Side-chain swaps in a minibinder against an arginine phosphatase

The target was the low molecular weight protein arginine phosphatase from a Clostridia bacterium.

Target sequence: MKRILIVCTGNTCRSPMAGALAAKLAGEEFGREVEIKTAGIAAFPGAPASPQAVTVMEEKGLDLAEHAAQPVSLELVEWAELILTMTAGHKQVMLGQFPQAGQKLFTLGEYAGNPAPQEIPDPFGGTVEDYRRTAQVLEEALRGVLAVLSKEN

Starting binder: DSLDDFRREFFEKFEYFFLNFLERNGGSDDDDDDDDDDDDDDVEAFEEFLRRFLRILRFLRNQ

The predicted pose of the binder on its target:
Amino acid sequence: MKRILIVCTGNTCRSPMAGALAAKLAGEEFGREVEIKTAGIAAFPGAPASPQAVTVMEEKGLDLAEHAAQPVSLELVEWAELILTMTAGHKQVMLGQFPQAGQKLFTLGEYAGNPAPQEIPDPFGGTVEDYRRTAQVLEEALRGVLAVLSKEN
Amino acid sequence: DSLDDFRREFFEKFEYFFLNFLERNGGSDDDDDDDDDDDDDDVEAFEEFLRRFLRILRFLRNQ
Repeated sequence: MKRILIVCTGNTCRSPMAGALAAKLAGEEFGREVEIKTAGIAAFPGAPASPQAVTVMEEKGLDLAEHAAQPVSLELVEWAELILTMTAGHKQVMLGQFPQAGQKLFTLGEYAGNPAPQEIPDPFGGTVEDYRRTAQVLEEALRGVLAVLSKEN
Repeated sequence: DSLDDFRREFFEKFEYFFLNFLERNGGSDDDDDDDDDDDDDDVEAFEEFLRRFLRILRFLRNQ
């Protein structure tokens, strides 16, 4: 079972949705179990997922109501076999904080092998519709990631 | 550049959580003497958040 850490800035918007979507897609579309943790580079510990993220995931049958934000830590970085970030900026900061993790650290688009890797828009401060658009972008990026993972020996 | 996008996100979220912390733990002098320890948990979370913010800010300054 692959251990995956998914990282955004605050761990209240993008990475909680990404974690829920990845677990669902892995099981339903790829017949695969993955172990997923999420974290934020600048998370406020214990912060709930944003109400809009809870709403959008609920529409998809996924439950974020119990999500509690956590900061990225050395323990999480060492636990992870793969670390996935929403943007190149996240990746640069993660490399600066944990240079030892460089070989397992990618944006979602990079890992999927996209020649112009997409970055996940930040819906923070936005509407439920902004979060739906971000969730759609996340789904497409995560399918690409899972397709690559499904080809591993 | 990619760090500029992160800087915007970083300060935007710091402002949001800092103002939320002030709203819950600062503000008017209320004589209600609710002395339970819930405020200590919020302070600990904010101190961890602040320490991490300052570490990341130092990294961003050196870029």

All structures and effects on binding described here were computed by a prediction model, not measured in a laboratory.

Trial 1 tested p.Glu9Asp + p.Lys13Glu + p.Phe17Tyr + p.Ile56Met. The verdict was a large predicted loss, with no reliable placement of the binder. On the binder's first helix, Glu9 and Lys13 had formed salt bridges with target Arg14 and Asp122, respectively. Shortening one side chain and reversing the other's charge may have disrupted both. The starting binder remained the working design, the best so far and the basis for the next trial.

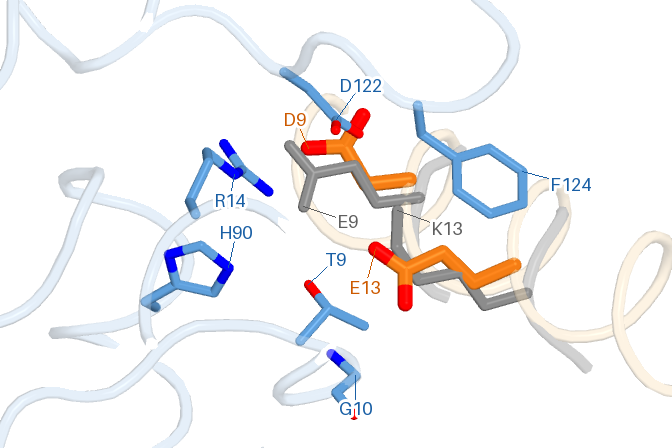
Binder swaps p.Lys13Glu and p.Glu9Asp near target Arg14, His90 and Asp122, with old side chains gray, new ones orange and target residues blue. The close-ups each come from a single predicted structure, whose polar contacts are dashed; only those that persist from model to model count as bonds in the text.

In trial 2, predicted binding after p.Lys13Phe + p.Tyr16Leu + p.Phe17Leu was much weaker. Binder Phe13 lay against target Thr9, Gly10, Ala42 and Phe124 but could form no salt bridge. Binder Leu16 still reached target Phe124, whereas Leu17 lost target Phe44 and Ala47. The binder's N-terminal contacts with target Ala88 and Gln92 also vanished, perhaps outweighing the new packing.

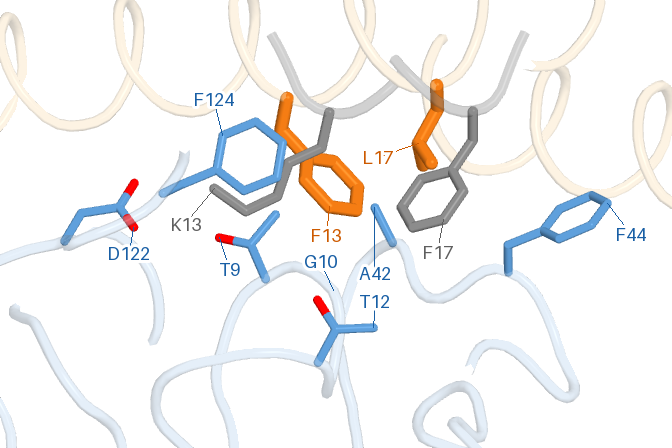
Swaps p.Lys13Phe and p.Phe17Leu near target Thr9, Ala42, Phe44 and Phe124.

In trial 3, the complex bearing p.Tyr16Leu + p.Arg52Pro + p.Arg55Tyr + p.Phe59Tyr was likely far looser than with the working design. Its geometry was uncertain. Binder Arg52 had touched target Pro71 and hydrogen-bonded to the backbone of Val72. Proline cannot donate that bond and may have kinked the binder's second helix.

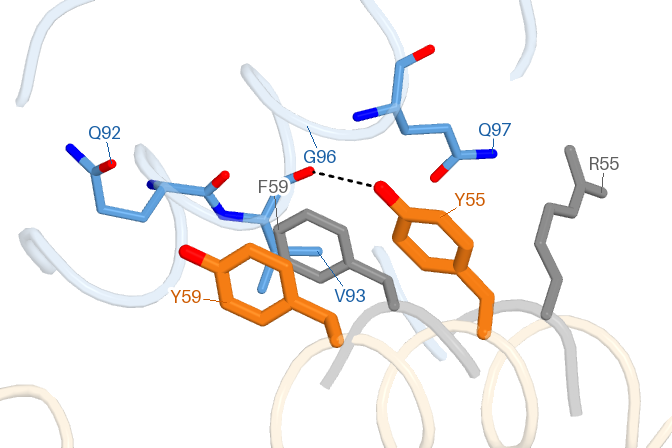
Swaps p.Phe59Tyr and p.Arg55Tyr near target Val93, Gly96 and Gln97.

Trial 4 tried p.Tyr16Ser + p.Glu48Asp + p.Ile56Phe. The verdict was a heavy predicted loss, without a dependable bound structure. Binder Tyr16 had covered target Phe124, which little serine could hardly do. Binder Ile56 had nestled among target Ile41, Val93 and Gln97, where a rigid ring may have fitted poorly.

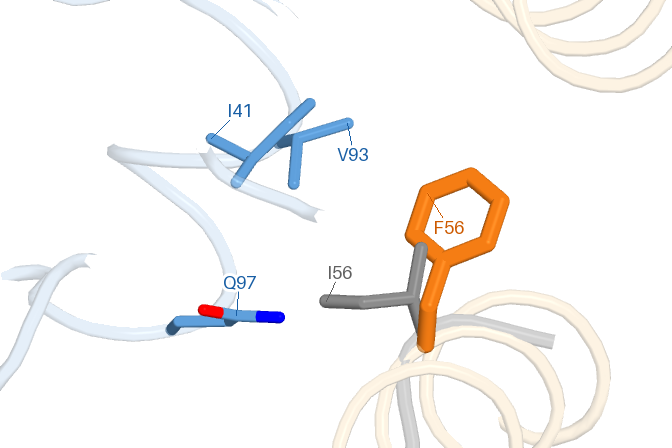
Swap p.Ile56Phe near target Ile41, Val93 and Gln97.

In trial 5, modelled binding after p.Phe17Arg + p.Arg55Gly + p.Phe59Lys was far weaker. Binder Arg17 kept target Phe44 but lost Ala47, and binder Lys59 left target Val93 and Gly96 for Gln97. Charged side chains probably covered these nonpolar patches poorly. Binder Arg55 had only grazed the target, but glycine there could have destabilized the helix.

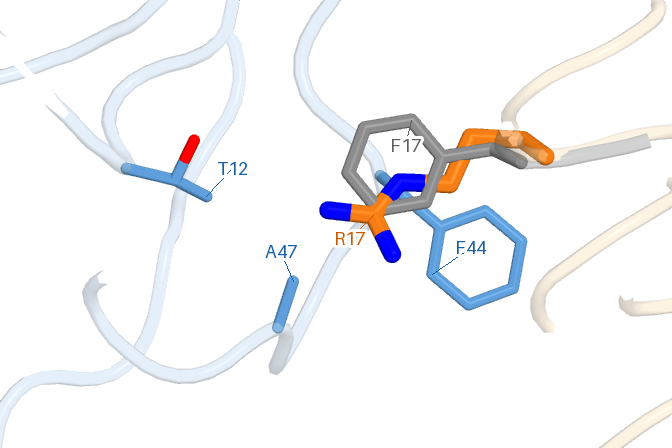
Swap p.Phe17Arg near target Thr12, Phe44 and Ala47.

In trial 6, the complex with p.Phe10Ile + p.Glu12Lys + p.Arg52Glu was likely much looser. Binder Lys12 removed a like-charge pairing with target Asp122, but any benefit was hidden. Binder Ile10 traded target Ala42 for Thr9, while binder Glu52 only brushed target Pro71 and Val72, losing the backbone hydrogen bond. The N-terminal contacts with target Ala88 and Gln92 disappeared too.

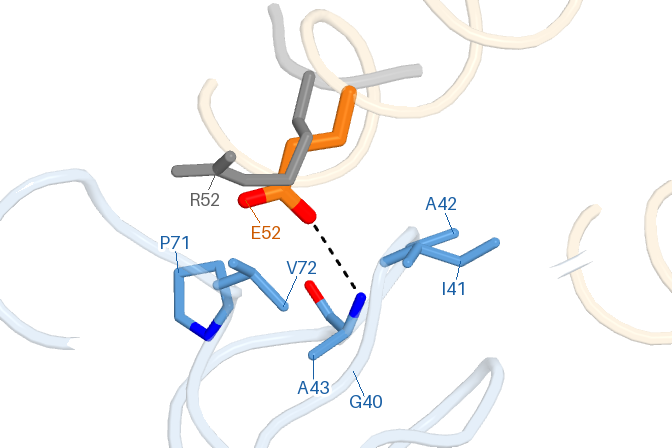
Swap p.Arg52Glu near target Ile41, Ala42, Pro71 and Val72.

Trial 7 introduced p.Glu12Val + p.Phe46Trp + p.Leu60Phe. The prediction was a large loss, with no trustworthy arrangement of the chains. Binder Glu12 had rested on target Phe124, and Phe46 on target Phe44, while Leu60 scarcely reached target Val93. Valine suits helices poorly and larger rings need room, but the contacts did not identify a cause.

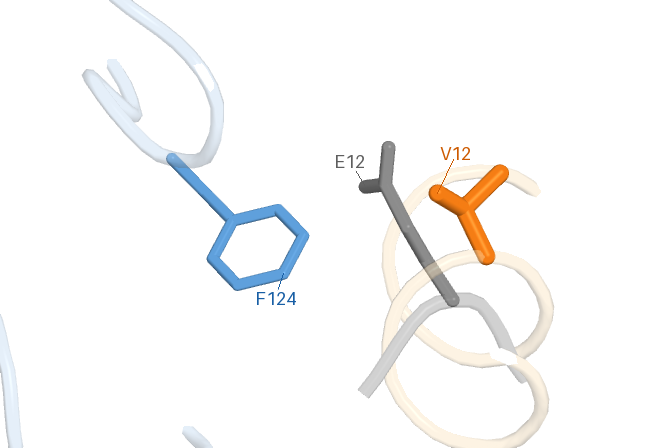
Swap p.Glu12Val beside target Phe124.

In trial 8, predicted binding after p.Ser2Gln + p.Asp42Leu + p.Ala45Met was weaker. Binder Gln2 left target Ala88 and Gln92 for Glu119, giving up serine's hydrogen bond. Binder Met45 kept alanine's partners, target Phe44 and Pro45, and binder Leu42 made no lasting contact. Binder Phe6 lost target Thr9 and Ile41 as Phe10 gained them, suggesting that the first helix had shifted.

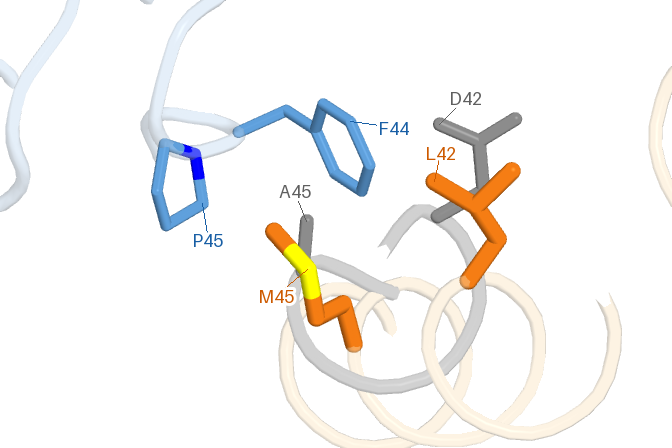
Swaps p.Ala45Met and p.Asp42Leu near target Phe44 and Pro45.

In trial 9, the complex carrying p.Ser2Thr + p.Phe10Tyr + p.Glu48Met + p.Phe49Ala was likely far looser. The binder could not be placed with confidence. Its Phe49 had spanned target loop residues Ala42, Ala43 and Phe44, so trimming it to a methyl group plausibly removed important packing.

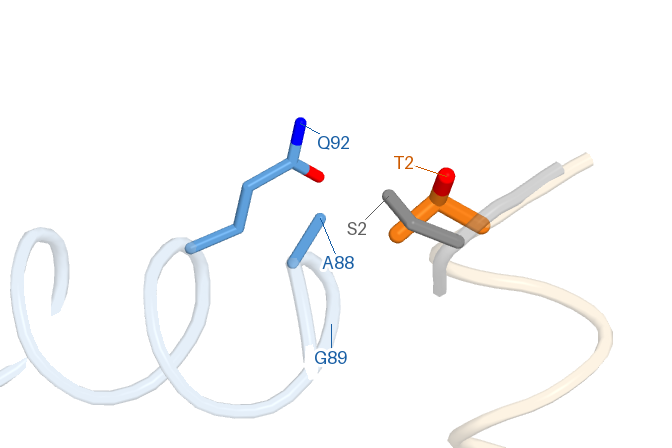
Swap p.Ser2Thr near target Ala88, Gly89 and Gln92.

Trial 10 tested p.Ser2Gly + p.Leu3Ala + p.Glu48Asp + p.Phe59Gly. The verdict was a steep predicted loss, with no reliable structure. Binder Ser2 and Leu3 had met target Gln92, and binder Phe59 had covered Val93 and Gly96 on the same target helix. Shrinking all three probably stripped away much of that hold.

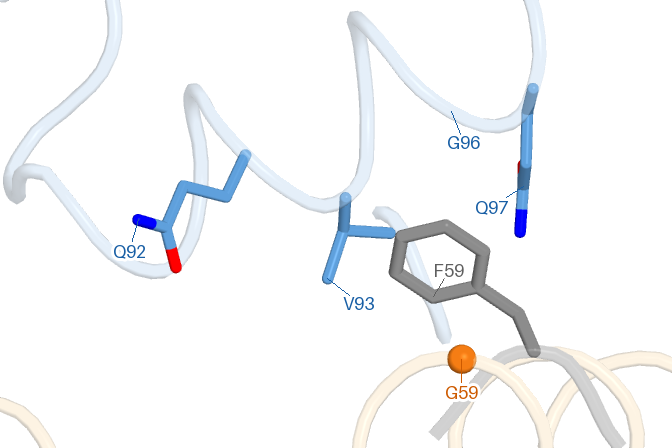
Swap p.Phe59Gly near target Gln92, Val93 and Gly96.

In trial 11, computed binding after p.Leu3Met + p.Glu9Gln + p.Ile56Lys was much weaker. No convincing complex emerged. Binder Glu9 had hydrogen-bonded to target Thr9 and His90 while pairing with Arg14; glutamine can form hydrogen bonds but no salt bridge. Binder Lys56 also brought charge to a position that had faced nonpolar target Ile41 and Val93.

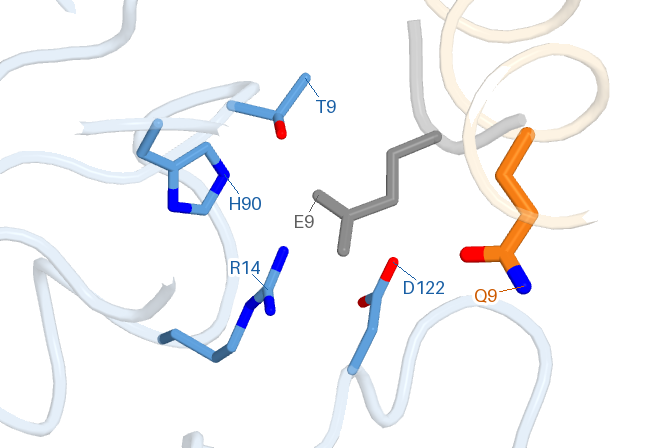
Swap p.Glu9Gln near target Thr9, Arg14, His90 and Asp122.

In trial 12, the complex bearing p.Phe6Leu + p.Glu9Gln + p.Glu12Asn was likely much looser, and its arrangement was unresolved. Binder Phe6 had sat among target Thr9, Ile41, Gly89, His90 and Val93, a space leucine might underfill. Neutralizing both glutamates should have eased repulsion from target Asp122, but sacrificed the charge that paired with target Arg14.

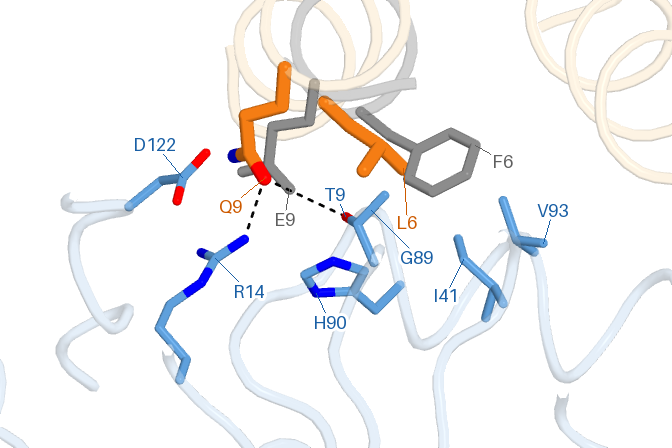
Swaps p.Phe6Leu and p.Glu9Gln near target Arg14, Ile41, His90 and Val93.

Trial 13 tried p.Leu3Tyr + p.Phe6Tyr + p.Arg52Leu + p.Phe59Gln. The prediction was a large loss, without a credible binding position. Tyrosine added a hydroxyl at the closely surrounded binder position 6, where it may have lacked room. Binder Leu52 could not reproduce arginine's hydrogen bond to target Val72, and binder Gln59 offered target Val93 no ring.

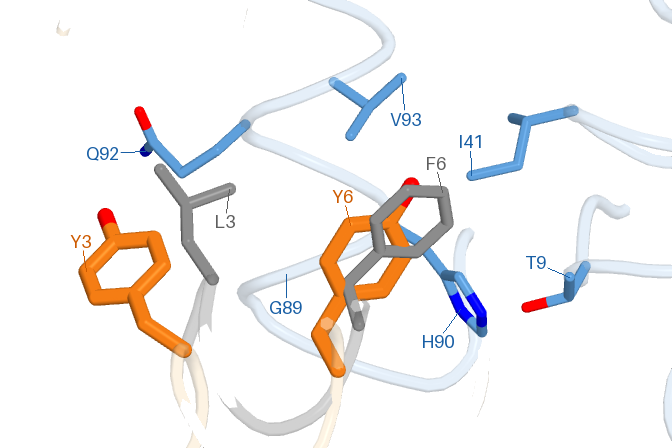
Swaps p.Phe6Tyr and p.Leu3Tyr near target Ile41, His90, Gln92 and Val93.

In trial 14, predicted binding after p.Glu12Trp + p.Lys13Met + p.Phe49Val + p.Arg52Ser was far weaker. The binder's placement was doubtful. Methionine resembled Lys13 in shape but lacked its polar tip, which had faced target Asp122. The shorter binder Val49 and Ser52 may have fallen short of the target loops around Phe44 and Pro71.

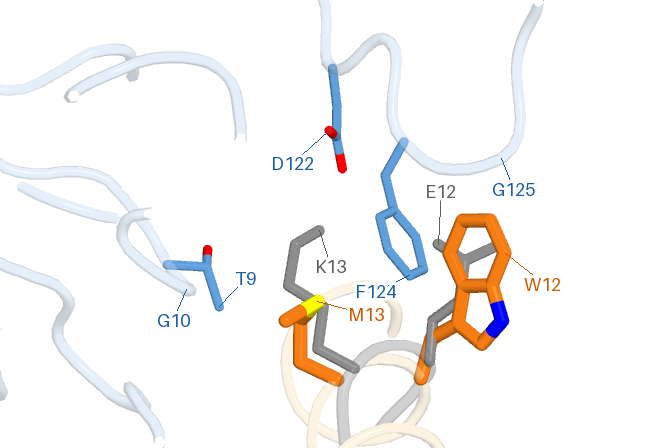
Swaps p.Lys13Met and p.Glu12Trp near target Thr9, Asp122 and Phe124.

In trial 15, the complex with p.Phe6Tyr + p.Lys13Ala + p.Ala45Pro + p.Ile56Val was likely far looser, with no dependable geometry. Binder Ala13 offered no polar side chain, and Val56 had less bulk for target Ile41 and Val93. Binder Pro45 may have strained its helix beside target Phe44. Tyrosine at binder position 6 again accompanied a loss, though it was never tested alone.

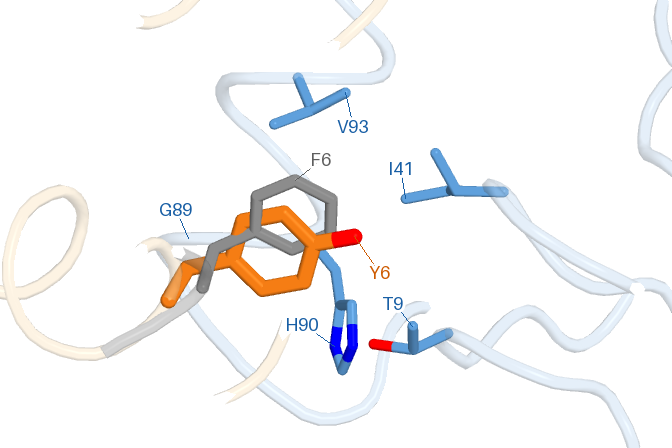
Swap p.Phe6Tyr near target Thr9, Ile41, His90 and Val93.

Trial 16 tested p.Ser2Pro + p.Phe17His + p.Ala45Thr. The verdict was a predicted gain, and this became the working design. Binder Pro2 gave up the hydrogen bond to target Gln92 but packed against both that residue and Ala88. Proline is well tolerated at the start of a helix and may have steadied this one. Binder His17 kept target Phe44 but lost Ala47, binder Thr45 retained target Phe44 and Pro45, and binder Phe49 lost target Ala42. These contacts did not clearly explain the gain or single out one swap.

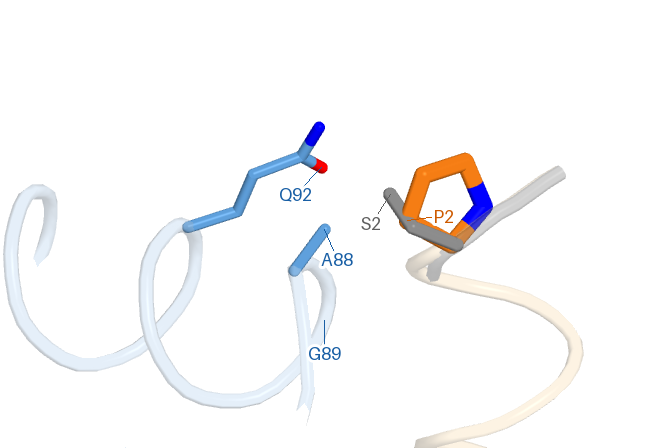
Swap p.Ser2Pro near target Ala88, Gly89 and Gln92.

In trial 17, modelled binding after p.Pro2Asn + p.Leu3Val + p.Phe49Leu + p.Phe59Val was much weaker than with the new working design. No reliable complex formed. All four positions stood to lose nonpolar surface, including the binder rings that had covered target Ala43, Phe44, Val93 and Gly96, which probably weakened the packing.

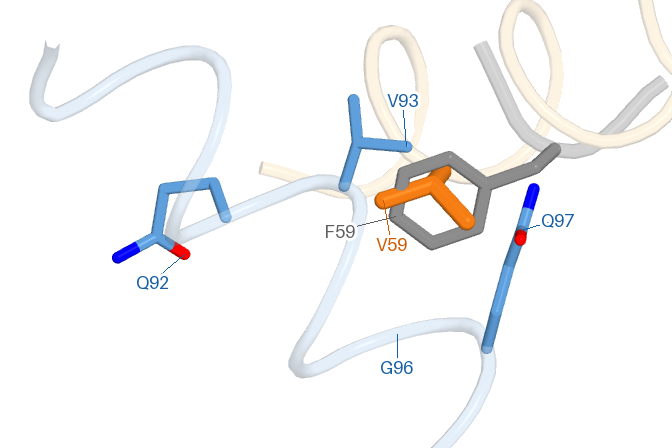
Swap p.Phe59Val near target Val93, Gly96 and Gln97.

In trial 18, the complex bearing p.Phe10Leu + p.Lys13Asn + p.Ile56Leu + p.Phe59Trp was likely tighter, and all four swaps were kept. Binder Asn13 gave up the salt bridge with target Asp122, but escaped repulsion from target Arg14 and hydrogen-bonded to the backbone of target Ala42. That bond may explain why losing lysine was tolerated here. Binder Leu10 only skimmed the target, while Leu56 kept target Ile41 and exchanged Val93 and Gln97 for Ala42. Binder Trp59 laid a broader ring over target Val93 and Gly96. Elsewhere, binder Phe6 lost target Thr9, and Glu48 lost target Pro45. No swap could be credited individually.

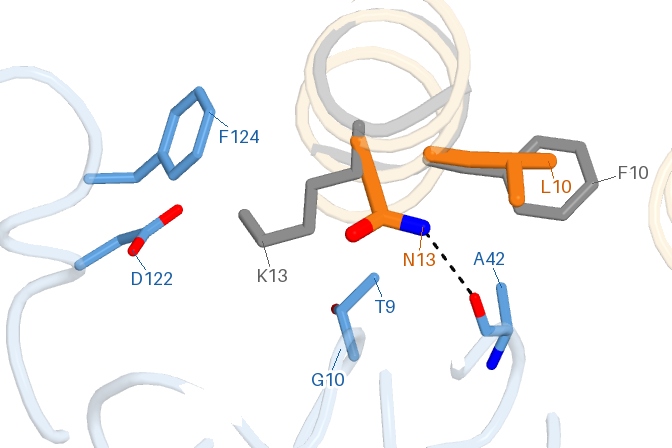
Swaps p.Lys13Asn and p.Phe10Leu near target Thr9, Ala42 and Asp122.

The best design combined the swaps of trials 16 and 18. It was predicted to bind far better than the starting binder, with a confidently modelled interface.

Final binder: DPLDDFRRELFENFEYHFLNFLERNGGSDDDDDDDDDDDDDDVETFEEFLRRFLRLLRWLRNQ

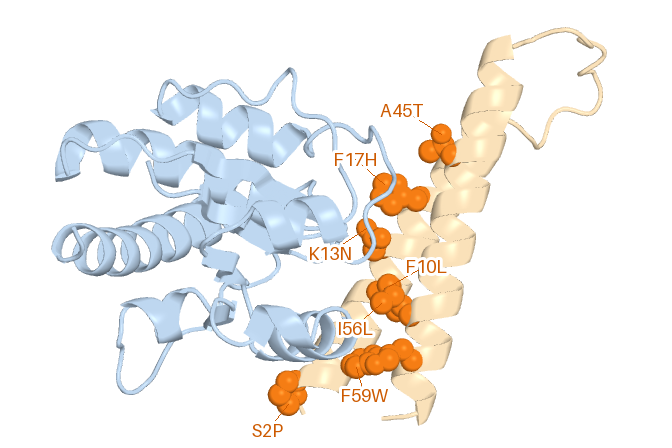
The whole final complex, with the target pale blue, the binder pale orange and side chains that differ from the start as orange spheres.

Because swaps always came in groups, each preference remained an inference. On the binder's first helix, the predictions favored Phe6 against target Ile41, His90 and Val93, and acidic Glu9 engaging target Thr9, Arg14 and His90. They also favored a compact polar Asn13 reaching the target Ala42 backbone, Pro2 and Leu3 beside target Gln92, and Tyr16 on target Phe124.

Around target Phe44, the predictions favored binder His17, Phe46 and Phe49, with a small Thr45. Further along the second helix, they favored long Arg52 at target Pro71, aliphatic Leu56 at target Ile41 and Ala42, and a broad Trp59 ring over target Val93 and Gly96. They argued against altering binder Phe6 or Glu9, shrinking positions 49 or 59, placing charge at 56 or 59, and putting proline or glycine within the second helix.